The target is a histidine kinase from Oceanospirillaceae.

Target sequence: MSQLAAHFDQEALSMLQEVMDDEFPELVDVYLRDSDQRLPLLHQAIAAESADDIRELAHSFKGASSNVSAHVLAELCFGLEKAGRDNELANVQEQLSDIEREYHQVKSLLQGMING

Starting nanobody, numbered sequentially along the chain: QVQLQESGGGLVQAGGSLRLSCAASGRTSVLRGVGWFRQAPGKEREFVAAVNWKDGRTYNADSVKGRFTISRDNAKNTVSLQMNSLKPEDTAVYYCAASWLFEFSDDYYAYWGQGTQVTVSS

Co-folded model of the target and the binder:
Amino acid sequence: MSQLAAHFDQEALSMLQEVMDDEFPELVDVYLRDSDQRLPLLHQAIAAESADDIRELAHSFKGASSNVSAHVLAELCFGLEKAGRDNELANVQEQLSDIEREYHQVKSLLQGMING
Amino acid sequence: QVQLQESGGGLVQAGGSLRLSCAASGRTSVLRGVGWFRQAPGKEREFVAAVNWKDGRTYNADSVKGRFTISRDNAKNTVSLQMNSLKPEDTAVYYCAASWLFEFSDDYYAYWGQGTQVTVSS
Repeated sequence: MSQLAAHFDQEALSMLQEVMDDEFPELVDVYLRDSDQRLPLLHQAIAAESADDIRELAHSFKGASSNVSAHVLAELCFGLEKAGRDNELANVQEQLSDIEREYHQVKSLLQGMING
Repeated sequence: QVQLQESGGGLVQAGGSLRLSCAASGRTSVLRGVGWFRQAPGKEREFVAAVNWKDGRTYNADSVKGRFTISRDNAKNTVSLQMNSLKPEDTAVYYCAASWLFEFSDDYYAYWGQGTQVTVSS
């Protein structure tokens, strides 16, 4: 799928599928459930202006996204992590919106891979 | 869905030993890298050691090679870090971390404990 290249490191994703083999659908399920839970927590952390919570949640999201080879989403999460780390919260709502938009693409593509 | 809890930190004299433990719970079957990172004041968090959760392979950072030994207990879902010949520069907060990949960079780890302080006095 040409859309995979816009969101994933396809070589790394292919290797992950090979390594995980029949466990790949479970990995995707764990990733999506965790990520779906992170989004409302990030919204709450931003509303509370908690730089530490933003940093921790964004770092975790970055790590998980890197593990599934979603490098574009991981880079967006790194940006939000940096904002929390530096206590520079002026643009974090817009950053989270970008993360949500990219995550919805990643989620759709991953679901297509395990349902097809 | 994976939670990690560290224990075993504390104060120790240079040349001494300390053993850290990390209990993993939740959906741990998909994990591949479980290990330890540390962060000293004013420094970036750095890799210490990891064990492959599936096959038991280990890898230690050069700075602790020969002094630290990582091990896992499959029956208890725990990872331990035996730290010998401790030096003041080993003083840091030690974090247990887990990843779906057997990797050695902070960037690949999605699950983190809260950290345990290790202080090595001269």

All structures and outcomes described here are computed predictions, not experimental measurements.

The first candidate makes three CDR3 edits: S to G at position 99, W to F at position 100 and Y to W at position 108. For this variant, predicted affinity improves. G99 gives up a hydrogen bond to target N67. F100 still packs against target L27, V30, Y31, N67 and V68, though no longer A64, while W108 adds packing on target S66 and N67. The broader ring at 108 may help, but credit cannot be divided among simultaneous edits. All three carry forward into the current lead.

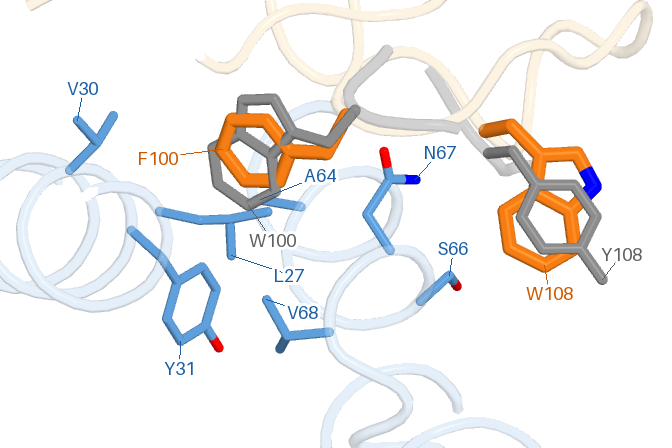
W to F at position 100 and Y to W at position 108 near target L27, Y31, S66 and N67, with old side chains gray, new ones orange and target residues blue. These views use one predicted model apiece and draw its polar contacts as dashes; only those that persist from model to model count as bonds in the text.

Next come R to H at position 27, D to P at position 107 and Y to L at position 109. Compared with the current lead, this binder shows a large predicted loss of affinity, and cannot be placed reliably on the target. In the lead, R27 in CDR1 forms salt bridges with target E26 and D29, and D107 in CDR3 forms one with target K62, while Y109 only grazes the surface. Removing both charges is a plausible cause.

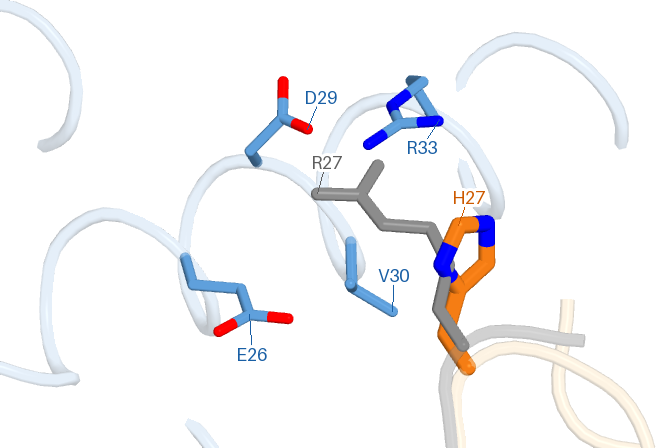
R to H at position 27, with target E26, D29, V30 and R33.

Changing R to K at position 27, S to N at position 29 and Y to K at position 111 leaves a much weaker predicted binder, with no dependable binding geometry. Lysine preserves the charge at 27, but not arginine's forked hydrogen-bonding group. S29 makes little contact in the lead, whereas Y111 in CDR3 packs on and hydrogen-bonds to target D34.

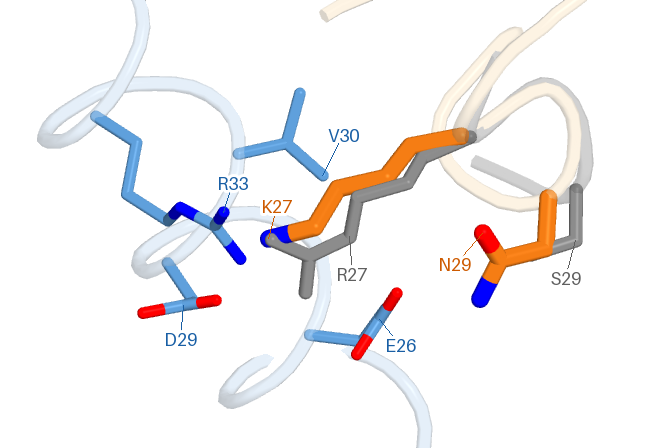
R to K at position 27 and S to N at position 29, overlaid on the lead's pose near target E26, D29 and R33.

With S to I at position 29, V to T at position 30 and Y to I at position 111, the modelled hold on the target loosens sharply and the placement becomes uncertain. The binder's V30, in CDR1, lies against target E26, L27 and V30, so threonine would bring a hydroxyl into a largely nonpolar contact. Isoleucine also cannot reproduce the hydrogen bond from Y111. Either could contribute.

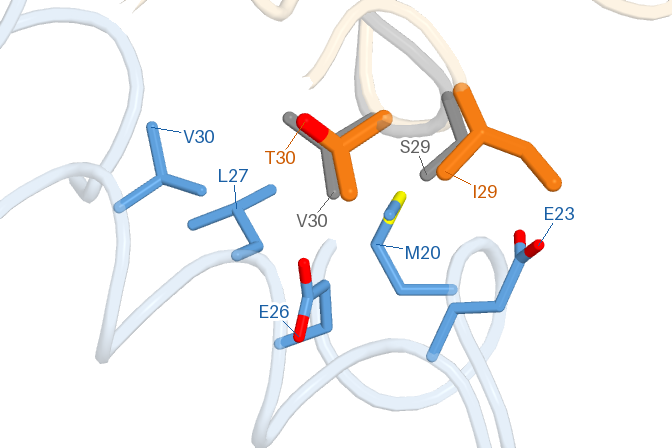
V to T at position 30 and S to I at position 29, overlaid on the lead's pose near target E23, E26, L27 and V30.

In the presence of R to M at position 27, L to F at position 101 and D to S at position 106, predicted binding appears greatly diminished. No trustworthy complex emerges. Methionine cannot form the salt bridges of R27, and the two CDR3 edits alter residues that meet target N67 and H59, respectively.

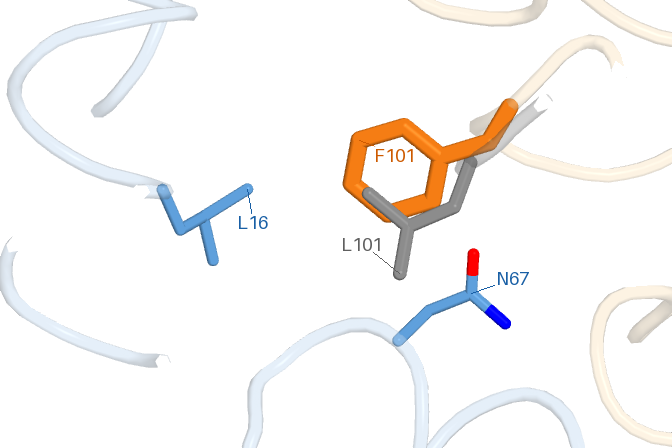
L to F at position 101, with target L16 and N67.

The binder bearing A to S at position 110 underperforms the current lead in predicted affinity. Like alanine, serine at this CDR3 site bonds through its backbone to target S60 and packs on A64, and it also touches target G63. The contacts reveal no obvious penalty, although a hydroxyl may be costly to bury so close to the helix.

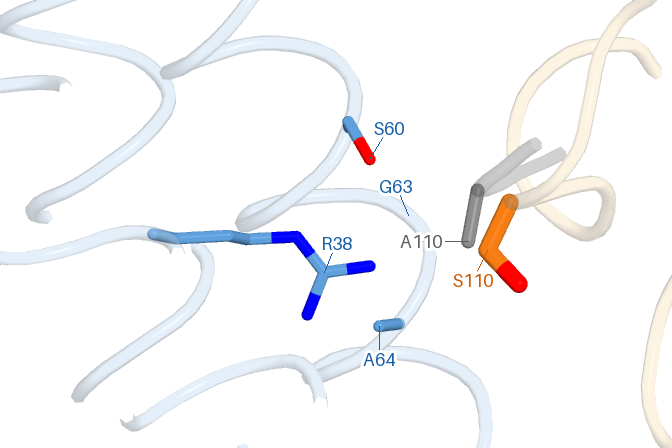
A to S at position 110, with target R38, S60, G63 and A64.

For the variant with D to S at position 107, computed affinity declines steeply, and the binder has no reliable position on the target. Serine is neutral and cannot make the salt bridge to target K62. Because this edit stands alone, it is good evidence that the side chain at 107 matters, probably through its charge.

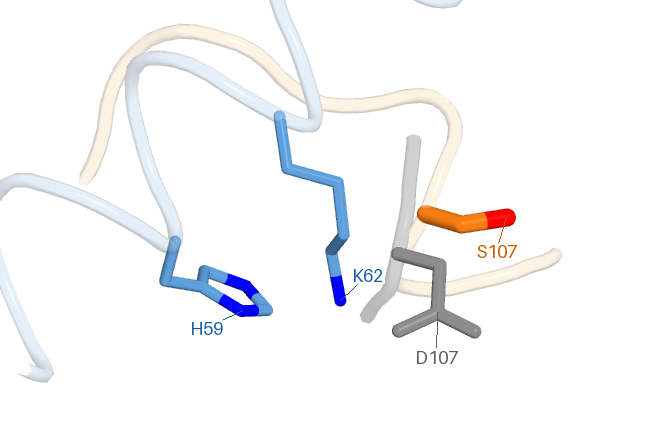
D to S at position 107, with target H59 and K62.

Compared with the current lead, the binder carrying L to Q at position 101 shows essentially no change in predicted affinity. Glutamine keeps the backbone hydrogen bond to target N67, and trades leucine's packing there for a bond to that residue's backbone and contact with target L16. The exchange seems even, and L101 stays.

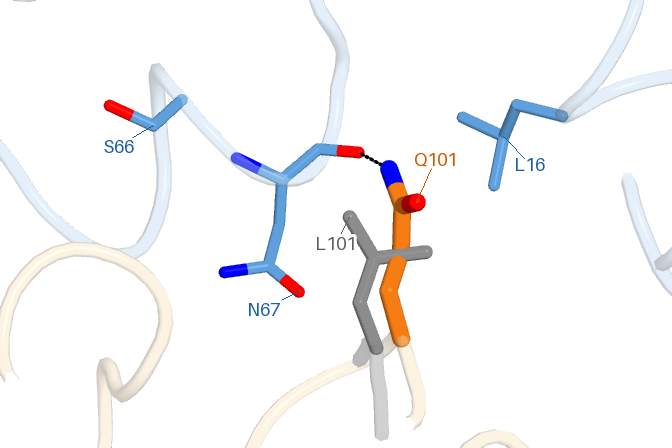
L to Q at position 101, with target L16, S66 and N67.

Together, R to Y at position 27, D to E at position 106 and Y to F at position 111 leave the binder far weaker in prediction. Y27 packs on target V30 and R33 and hydrogen-bonds to R33, but the salt bridges are gone. E106 and F111 touch target H59 and D34, respectively, without their predecessors' hydrogen bonds. Packing seems a poor substitute for these polar interactions, though no single loss can be blamed.

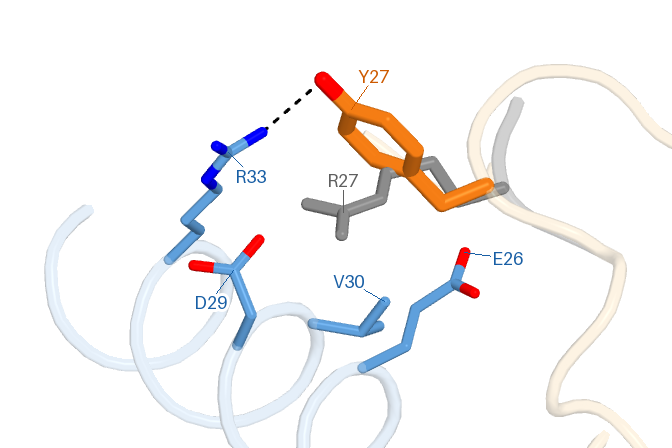
R to Y at position 27, with target E26, D29, V30 and R33.

With F to N at position 100, the predicted hold loosens drastically, and no credible arrangement of the complex is found. F100 covers a hydrophobic patch that includes target L27, V30, Y31 and V68. Asparagine is probably too short and polar to do that job.

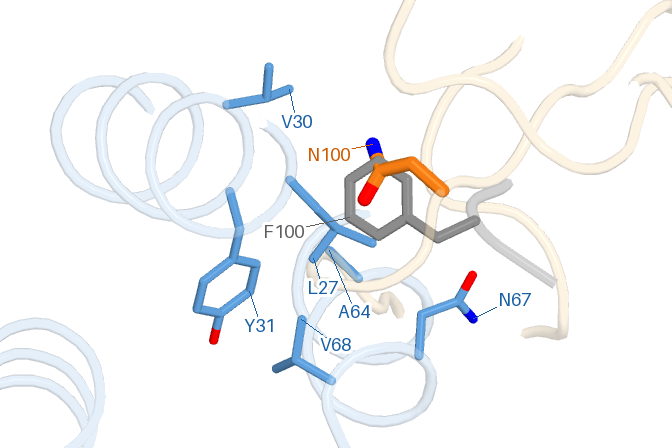
F to N at position 100, overlaid on the lead's pose near target L27, V30, Y31 and V68.

In the presence of A to N at position 110, computed binding appears diminished. Asparagine gains a hydrogen bond to target N67 but loses the backbone bond to target S60. The binder's F100 and L101 also lose their backbone bonds to N67, and F100 leaves target Y31. A larger side chain here seems to displace the loop, so one new bond costs several others.

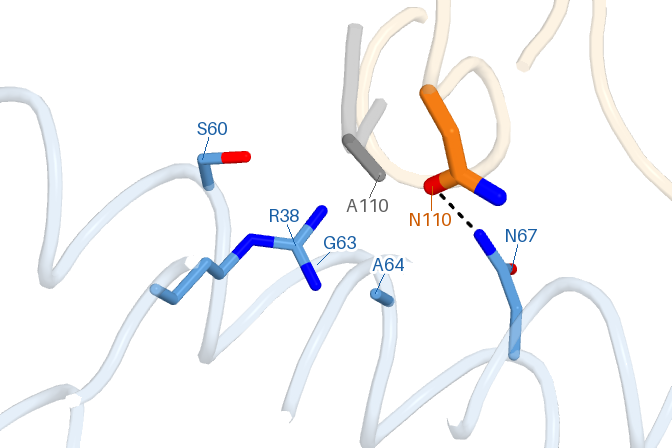
A to N at position 110, with target S60, G63, A64 and N67.

The binder bearing L to D at position 101 is predicted to fall short of the current lead. Aspartate retains the backbone bond to target N67 but not the packing, and the binder's D106 loses its hydrogen bond to target H59. Since glutamine is tolerated, the trouble is more likely charge or short reach than polarity itself.

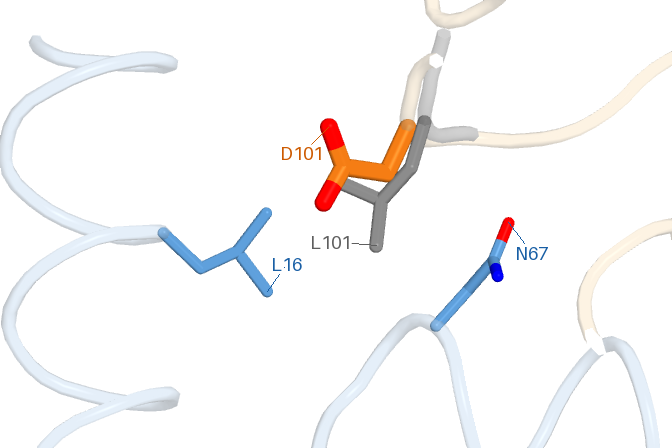
L to D at position 101, with target L16 and N67.

For the variant with F to M at position 100, predicted affinity improves greatly. Methionine keeps the packing on target L27, V30 and N67 and the backbone bond to N67, but no longer reaches target Y31 or V68. The binder's L101 and W108 also give up some contact with N67. These losses do not explain the gain; perhaps a flexible hydrophobic chain fits more comfortably than a rigid ring. This candidate becomes the current lead.

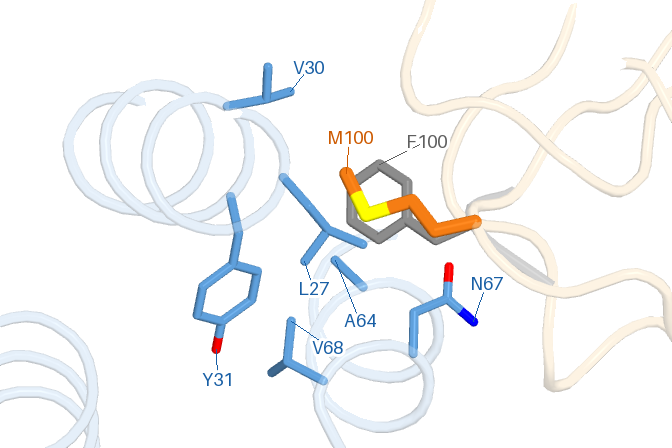
F to M at position 100, with target L27, V30, Y31, N67 and V68.

The next candidate combines V to L at position 30, M to F at position 100 and E to R at position 103. Against the current lead, it shows a large loss of modelled affinity. The binder's L30 reaches target M20 and E23 but leaves L27, the restored F100 misses target V30, and R103 in CDR3 merely brushes target M15. Undoing the methionine probably accounts for at least part of the drop.

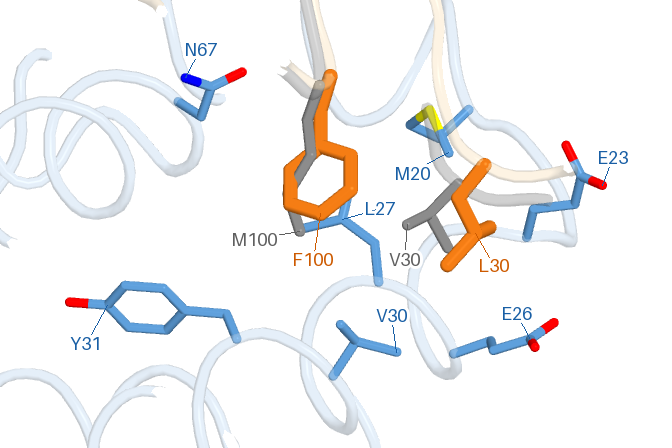
V to L at position 30 and M to F at position 100, with target M20, E23, L27, V30 and N67.

Changing G to S at position 99 leaves a stronger predicted binder. Glycine hardly meets target N67, whereas serine restores the starting design's hydrogen bond and may also steady the loop. This suggests that the first candidate improved despite its glycine. S99 joins the current lead.

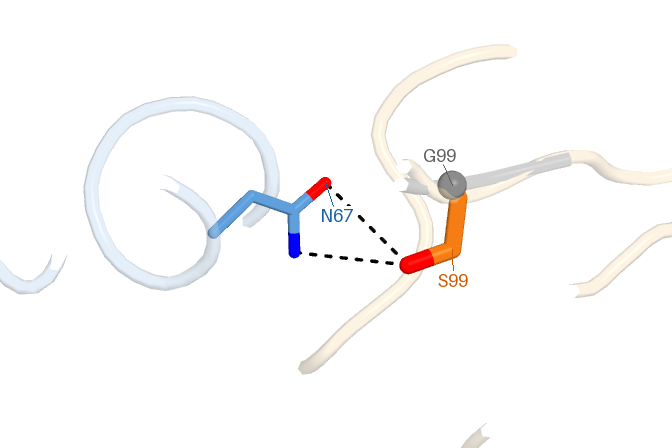
G to S at position 99, with target N67.

With D to E at position 107, the predicted hold is about unchanged. Aspartate packs on target K62 and forms a salt bridge with it, while glutamate only skims target H59, K62 and G63. Given the result with serine, a nearby negative charge may matter more than a precisely formed bridge. D107 is kept.

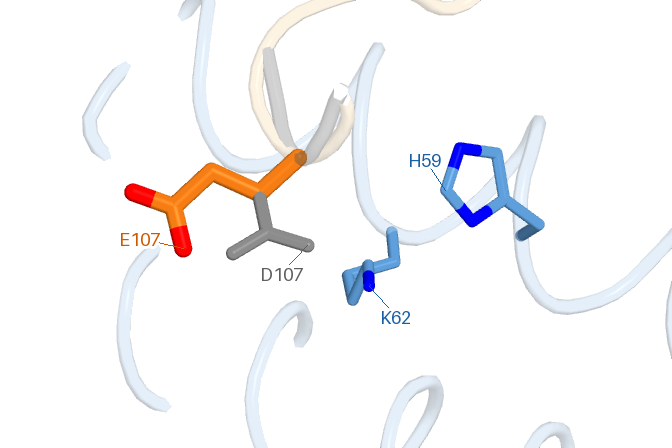
D to E at position 107, with target H59 and K62.

The best design overall is the lead with S99 restored. It differs from the start by W to M at position 100 and Y to W at position 108, and is predicted to bind far better, with a confidently modelled interface.

Final sequence: QVQLQESGGGLVQAGGSLRLSCAASGRTSVLRGVGWFRQAPGKEREFVAAVNWKDGRTYNADSVKGRFTISRDNAKNTVSLQMNSLKPEDTAVYYCAASMLFEFSDDWYAYWGQGTQVTVSS

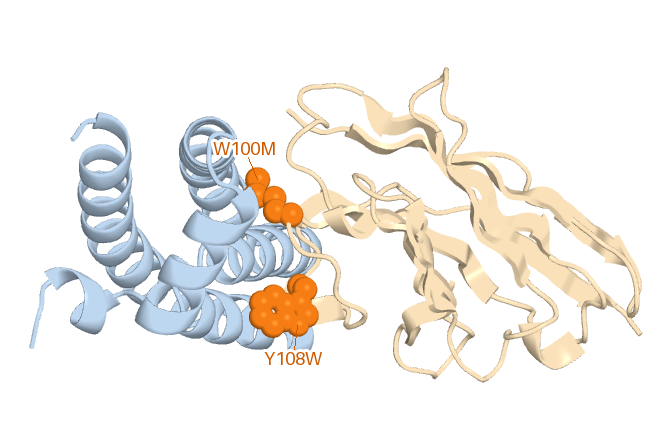
The whole final complex, with the target pale blue, the binder pale orange and side chains that differ from the start as orange spheres.

The predictions favor a binder that covers the target's helical face mainly with CDR3. Position 100 wants a hydrophobic side chain against target L27 and V30, with methionine the best tried. Target N67 is a hydrogen-bonding hub, served by serine at 99 and the backbones of 100 and 108. Position 107 wants an acid near target K62, position 110 prefers a small alanine against target A64, and position 101 accepts leucine or glutamine.

Evidence from combined edits is less specific, but supports keeping the binder's R27 by target E26 and D29, its V30 by L27, its W108 by S66, its D106 by H59 and its Y111 by D34. The binder's R32 and K54, which pair with target E23, remain untested. The predictions argue against a short polar residue at 100, glycine at 99, aspartate at 101, loss of the charge at 107, and larger polar side chains at 110.